# Side-chain replacements in a nanobody against an archaeal NusA-like factor

The target is the NusA-like transcription termination signal-binding factor from a Candidatus Woesearchaeota archaeon.

Target sequence: MVIKLNADTIFQMRLFRDITYVSCTDCFQVNNTLIFVTKKGDVGKAIGPQGRNIKTLRDKTNKNIKILEQSADCCSLIKNYLFPIKPKNCELVDQDGRQTAQIEFNSSRERRYLLDNQQRGLKELKEIVARYYSAVKDIRIL

Starting nanobody, numbered sequentially along the chain: DVQLVESGGGLVQPGGSLRLSCAASESSFRKYVWAWYRQGPGEQRELVAVIDTKGEAYYADSVKGRFTISRDNAKNMVYLLMSNLRPEDTAVYYCNRYNGKPWGQGTQVTVSS

In silico complex, binder last:
């Protein structure tokens, strides 16, 4: 088995470890956002007090930073993406072999997290979900 | 306005060595992560080496063990020492802040017998 890591990925993963003292299990980019995935339970340590580690990572990489907790399923991934916002509901709906993730928020303010700035958050979340869950064809906000 | 001036390129035989220099007109030089990139004929620009603010270096697999990146925070300089050069190292070499813009003119390295 051959593991191929380019210098960019090697640097980003080591930088993450050096700043957060947490090892990431995945590292990838969506547009200008660099996404690090951590083991369950490590995300708070990785973020650091008052987001200090995210600020440092942002400064050193020239990218927006998102830290996600490793997930067992699509709705868990979505809930991890939304943290600290806790949606009222997230479920997969299967219609004729097509899966759609449906997210319900507790307020209109929370819906803006995904819908503001021409749905930038929703587009980003769709790409992240597509990386791990190819059967999910759409994400809808109820 | 950041200006980047790469120099030290040239024609060299396989197995040879070159030292590239990068002068950066950047007042916050020491706070940034710096990198060398290269672009071969008909290829996309690729990351070659990265040096972080603590002076730790990271390399592409294709150059590991042959290239050494370094920085001089007092002089706002980034260097790339290239050893045991191969024809496939032929490219225009650019320095920049990691993921930075704009680009300088670069410096041509040609490895040919």
């Amino acid at each position: 088995m051959v593991i191929k890591l380019n210098a960019d990925t090697i640097f980003q993963m080591r930088l993450f470890r050096d700043i957060t003292y947490v090892s990431c299990t995945d590292c990838f980019q969506v547009n200008n956002t660099l996404i690090f995935v951590t083991k369950k339970g490590d995300v708070g340590k990785a973020i650091g007090p008052q987001g200090r580690n995210i600020k440092t990572l942002r400064d050193k990489t020239n990218k927006n930073i998102k830290i996600l907790e490793q997930s067992a399923d699509c709705c868990s991934l979505i809930k991890n993406y939304l943290f600290p916002i806790k949606p009222k509901n997230c479920e997969l709906v299967d219609q004729d072999g097509r899966q759609t993730a449906q997210i319900e928020f507790n307020s209109s303010r929370e819906r803006r997290y995904l819908l503001d700035n021409q749905q930038r958050g929703l587009k980003e979340l769709k790409e992240i979900v597509a990386r791990y869950y190819s059967a999910v064809k759409d994400i809808r906000i109820l | 306005d950041v200006q980047l001036v790469e120099s030290g390129g040239g024609l060299v035989q396989p197995g040879g060595s070159l030292r590239l220099s990068c002068a950066a007109s950047e007042s916050s030089f020491r706070k940034y992560v710096w990198a060398w990139y290269r672009q071969g004929p008909g290829e996309q620009r690729e990351l070659v080496a990265v040096i972080d603010t603590k002076g730790e270096a990271y390399y592409a697999d294709s150059v590991k063990g042959r290239f050494t990146i370094s920085r001089d925070n007092a002089k706002n300089m980034v260097y790339l020492l290239m050893s045991n050069l191969r024809p496939e190292d032929t490219a225009v070499y650019y320095c920049n802040r990691y993921n930075g813009k704009p680009w300088g003119q670069g410096t041509q390295v040609t490895v040919s017998s």

All structures, and the effect of every sequence change, are computed predictions rather than measurements.

Round 1. The nanobody receives S28T in CDR1 and N99L in CDR3. The starting design has no reliable placement on the target, so neither old residue has known contacts. The variant ranks worse. It too lacks a dependable pose, leaving no structural explanation, and the starting design remains the parent sequence.

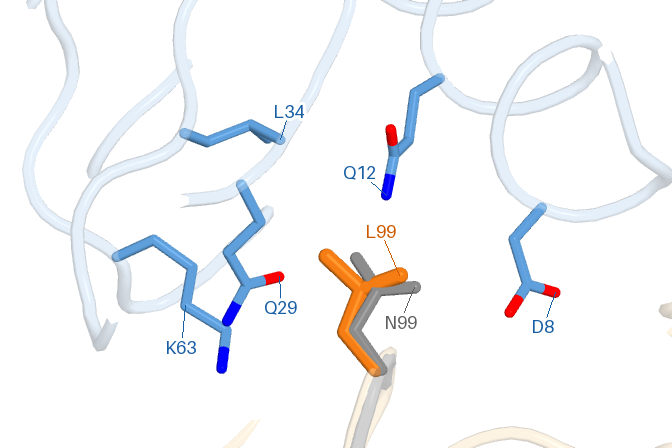
N99L near target D8, Q12 and K63, with the old side chain in gray, the new one in orange and target residues in blue. Each close-up shows one of several predicted models, with close polar atoms joined by dashes; a bond that most other predictions lack is treated as absent in the text.

Round 2. E56M and Y59T replace two CDR2 residues whose contacts are likewise unknown. The pair outperforms the parent sequence in silico, and both replacements are carried forward. M56 now lies against target R14, while T59 grazes target A7. Methionine may suit the nonpolar stretch of the arginine side chain, but the credit cannot be divided between the two changes.

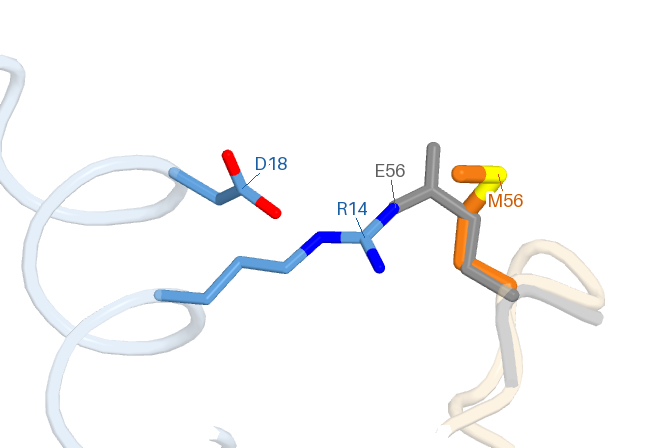
E56M with target R14 and D18.

Round 3. Y98H alters a CDR3 tyrosine that hydrogen-bonds to target D8 and Q12, packs against D8, F11 and T61, and makes a backbone hydrogen bond to N62. The replacement is predicted to weaken binding and is dropped. The model no longer settles on a pose. Histidine is shorter and probably cannot reproduce tyrosine's combination of ring packing and hydrogen bonding.

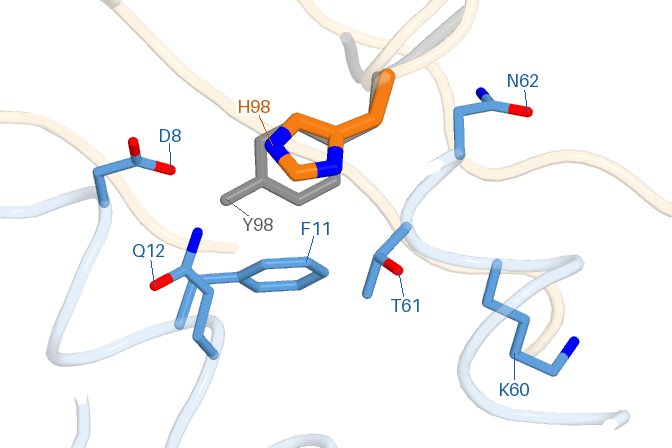
Y98H with target D8, F11, Q12, T61 and N62.

Round 4. D52Y and Y58W enlarge two CDR2 side chains. D52 touches target F11 and sits near the like charge of D18; Y58 rests on I10, F11 and R14 of the same target helix. This variant ranks far worse, and its placement becomes uncertain. Added bulk may crowd the helix, though either replacement could be responsible.

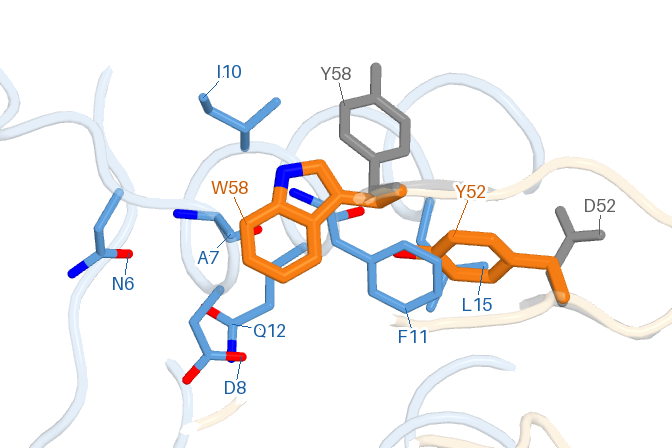
D52Y and Y58W with target A7, I10, F11 and L15.

Round 5. Y58D puts an acid in place of the tyrosine covering target I10, F11 and R14, while G100N replaces a CDR3 glycine that just brushes target N62. Predicted binding is much weaker, with no trustworthy pose. A charge against isoleucine and phenylalanine is a plausible cause, although the loss of glycine's flexibility may also count.

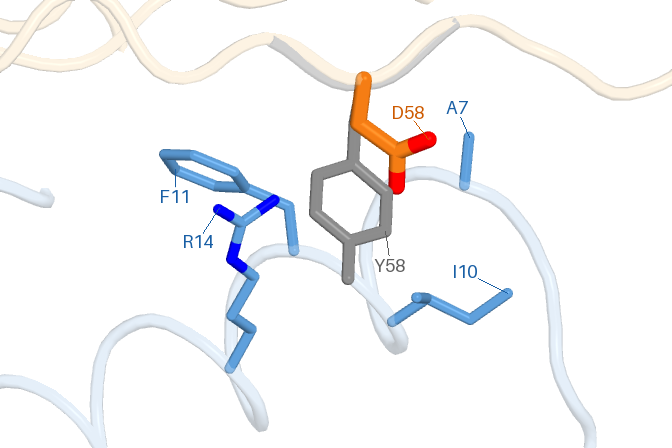
Y58D with target A7, I10, F11 and R14.

Round 6. V50W exchanges a small CDR2 side chain, packed against target F11, for the largest aromatic one. The design underperforms in silico, and the parent sequence stays. No convincing complex emerges, which suggests that the space beside F11 accommodates a valine but not an indole ring.

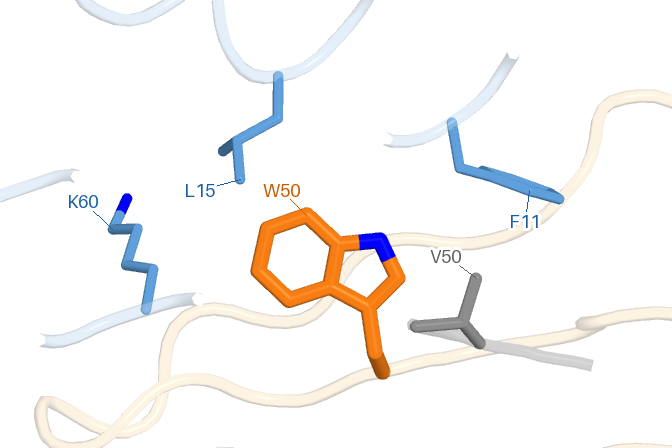
V50W with target F11, L15 and K60.

Round 7. T53Y replaces a CDR2 threonine that hydrogen-bonds to target K60. The variant is predicted to bind much more tightly and becomes the parent sequence. Y53 packs against K60, and nanobody K31 gains a backbone hydrogen bond to that same lysine. An aromatic ring offers a broad surface for lysine's hydrocarbon chain, and this, with the new backbone bond, apparently outweighs the lost threonine bond.

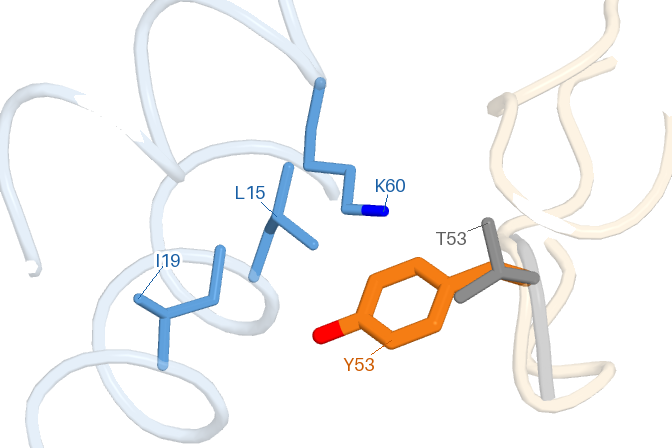
T53Y with target L15, I19 and K60.

Round 8. Y53K substitutes lysine for the tyrosine lying on target K60. The result ranks far worse and is discarded. The nanobody shifts: K53 packs and forms a salt bridge with target D59, nanobody D52 and D61 pair with target K60 and R14 respectively, and nanobody V33 gains a backbone hydrogen bond to target N62. Meanwhile nanobody K31 loses its bond to K60, and V33 and D52 leave target F11. The new salt bridges seem a poor exchange for the original packing.

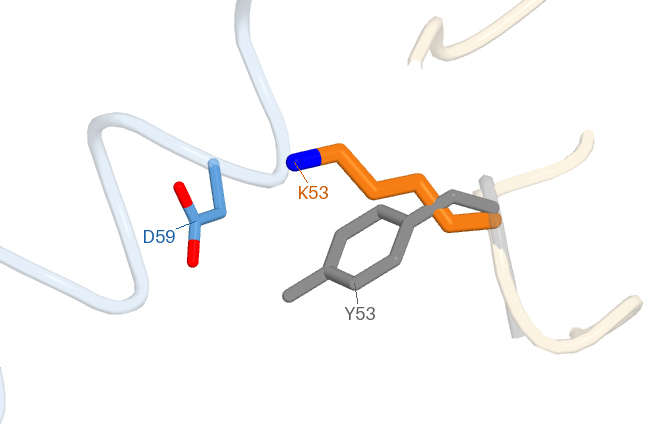
Y53K with target D59.

Round 9. D52F and Y58K are made together in CDR2. In the parent sequence, D52 touches target F11 close to D18, and Y58 contacts target A7 and F11. The pair is predicted to weaken binding sharply, and the pose is no longer well defined. Lysine may be ill suited to this nonpolar patch, or phenylalanine too large at 52. Removing the like charge near D18 does not rescue this combination.

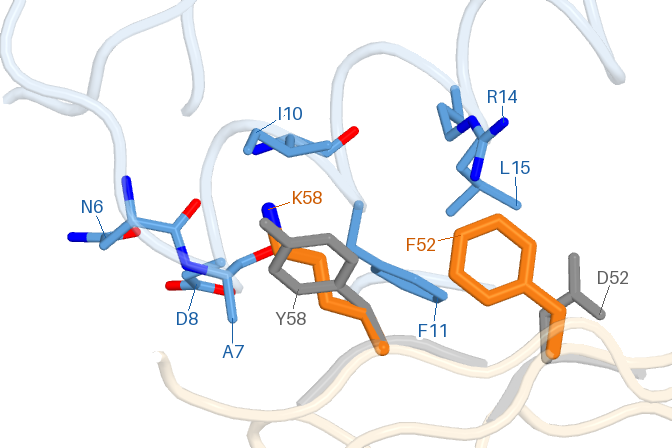
D52F and Y58K with target A7, I10, F11 and R14.

Round 10. V50W is combined with M56L. Nanobody V50 contacts target F11, and M56 now spans F11 and R14. The variant underperforms by a wide margin in silico and cannot be placed reliably. Tryptophan at 50 was already unfavorable in round 6, so crowding is again likely. The parent sequence has changed since then, and leucine's own effect remains unknown.

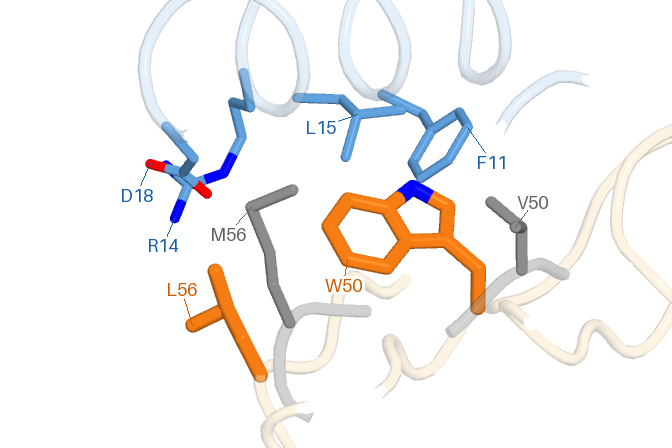
V50W and M56L with target F11, R14, L15 and D18.

Round 11. Y58M and Y98E remove two nanobody tyrosines. Y58 lies on target A7 and F11; Y98 retains its hydrogen bonds to target D8, Q12 and N62 and packs on D8, F11, Q12 and T61. The design ranks far worse, without a credible pose. Glutamate lacks the ring and would bring negative charge toward D8, making it the likelier culprit, but the methionine is not tested separately.

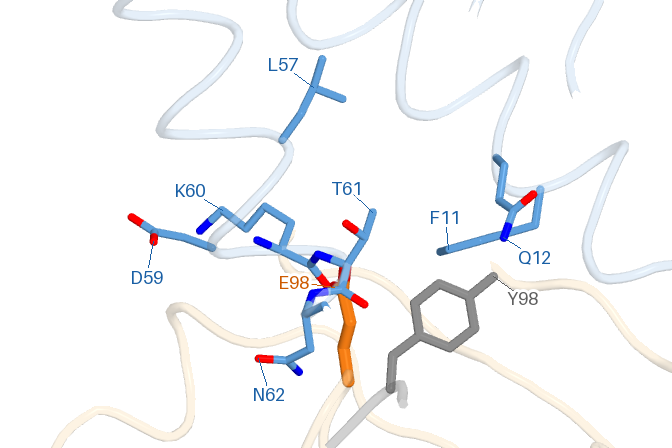
Y98E with target F11, Q12, T61 and N62.

Round 12. G100M adds a side chain where the CDR3 glycine makes only glancing contact with target N62. The ranking is essentially unchanged, and the parent sequence keeps its glycine. M100 packs against N62, and nanobody R97 gains a hydrogen bond to it. These extra contacts with a target loop appear to bring little net benefit.

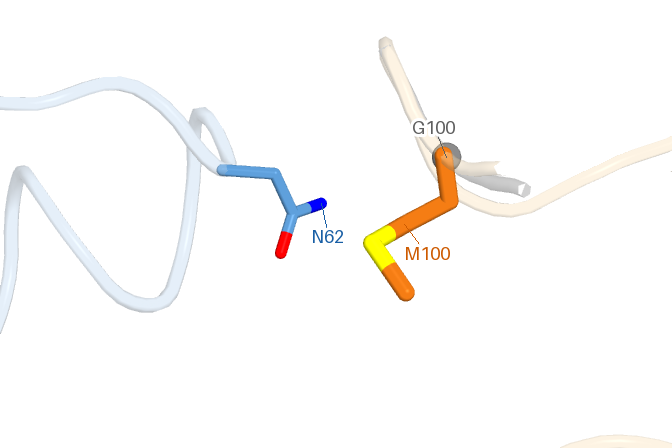
G100M with target N62.

Round 13. V50N swaps the CDR2 valine against target F11 for a polar residue of similar size. The nanobody is predicted to bind far more weakly, and its position becomes doubtful. Burying an amide against a phenyl ring probably sacrifices hydrogen bonds to water without replacing them. Taken with V50W, this suggests that position 50 needs to be both small and nonpolar.

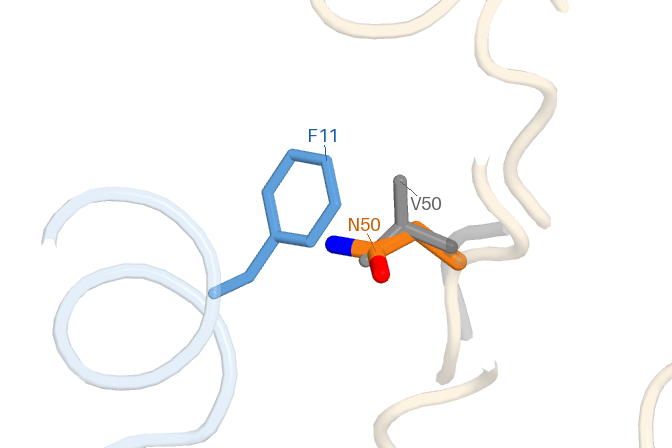
V50N with target F11.

Round 14. Y98K replaces the CDR3 tyrosine that engages target D8, F11, Q12, T61 and N62. It ranks far worse, and no reliable pose remains. Although lysine could in principle pair with D8, it offers no flat ring for packing. As with histidine and glutamate, the likely problem is that it cannot do all of tyrosine's jobs at once.

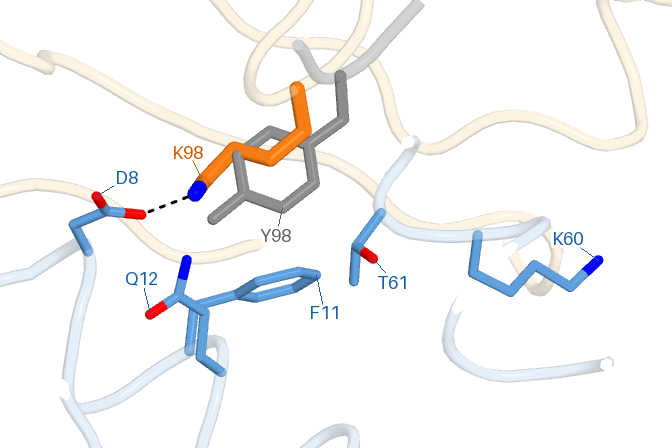
Y98K with target D8, F11, Q12 and T61.

Round 15. K31D reverses the charge of a CDR1 residue that makes a backbone hydrogen bond to target K60. Predicted binding stays about the same, so the replacement is not adopted. D31 preserves the bond, which suggests that the main chain matters more here than the charge of the side chain.

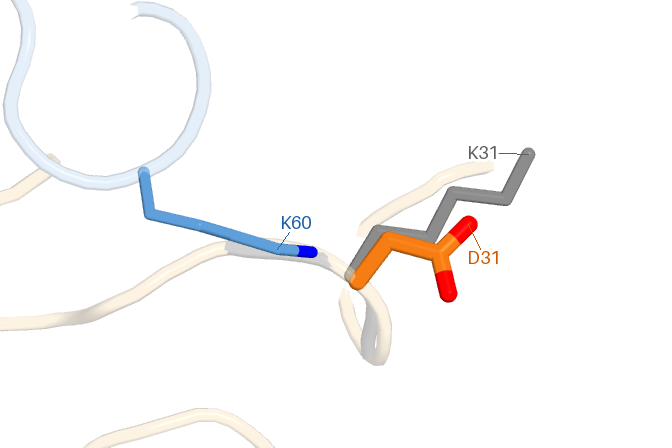
K31D with target K60.

Round 16. Y58V shrinks the CDR2 side chain resting on target A7 and F11. This design outperforms the parent sequence in silico and takes its place. V58 keeps both contacts and adds target I10, while nanobody framework residue L47 gains packing on A7. A compact, branched hydrophobic residue may let the helix sit more snugly. The earlier replacements at 58 were all larger or charged, though each came paired with another change.

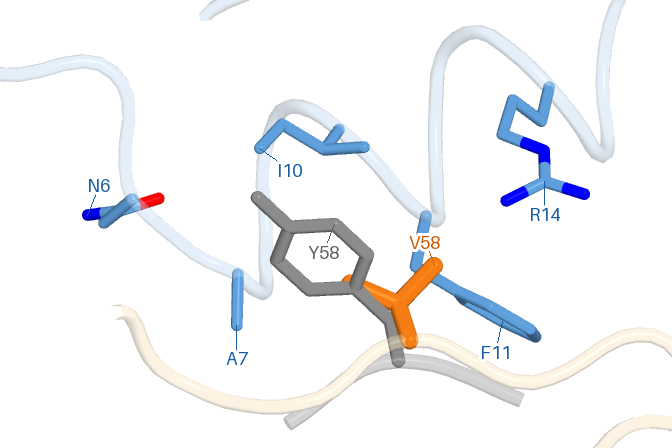
Y58V with target A7, I10 and F11.

Round 17. V33W enlarges a CDR1 valine that touches both target F11 and K60. The replacement is predicted to weaken binding greatly and is rejected. The model finds no dependable arrangement, probably because tryptophan overfills the space between these two target residues.

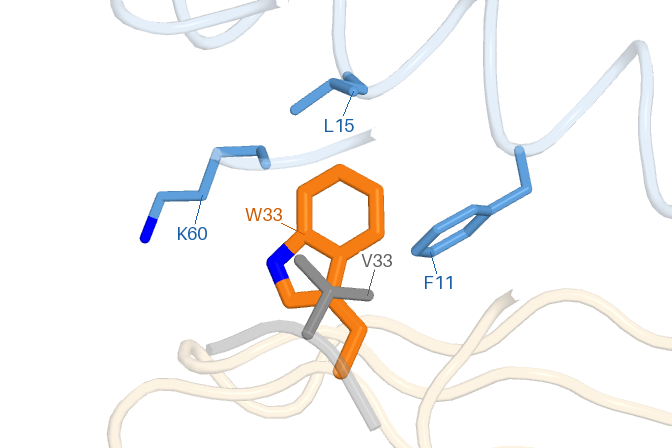
V33W with target F11, L15 and K60.

The best design overall is that of round 16, carrying T53Y, E56M, Y58V and Y59T. It ranks far better than the starting nanobody, and its interface is predicted with confidence.

Final sequence: DVQLVESGGGLVQPGGSLRLSCAASESSFRKYVWAWYRQGPGEQRELVAVIDYKGMAVTADSVKGRFTISRDNAKNMVYLLMSNLRPEDTAVYYCNRYNGKPWGQGTQVTVSS

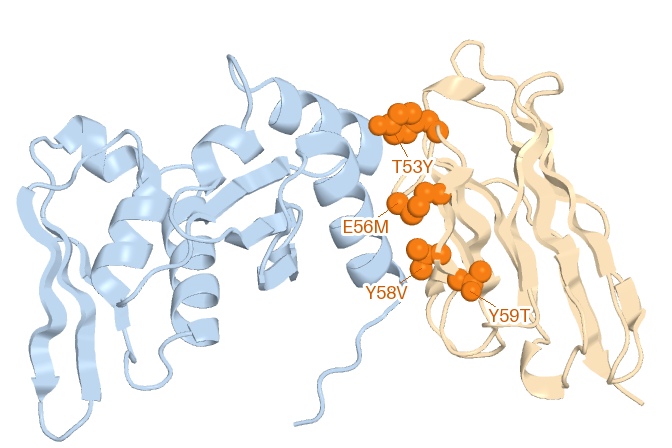
The final complex, with the target in pale blue, the nanobody in pale orange and side chains that differ from the start as orange spheres.

The predictions favor a binder that surrounds target F11 with closely fitting side chains. Compact hydrophobic residues suit nanobody positions 33, 50 and 58, with V58 and L47 extending the packing to target A7. M56 covers target F11, R14 and L15, although its benefit was seen only together with Y59T. Two nanobody tyrosines also carry the modelled interface. Y53 lies against target K60, and Y98 combines packing on F11 with hydrogen bonds to D8, Q12 and N62. Beside it, nanobody N99 bonds to the backbone of target T61 and touches K63.

Positions 31 and 100 each tolerate a very different side chain on its own, without predicted gain. Nanobody D52 sits near the like charge of target D18, but aromatic replacements, tried only in pairs, give no support for changing it. The predictions argue against tryptophan at 33 or 50, a polar residue at 50, lysine at 53, loss of the tyrosine at 98 and, less certainly, charge at 58. Above all, they favor keeping the packing around target F11 and K60 over trading it for salt bridges.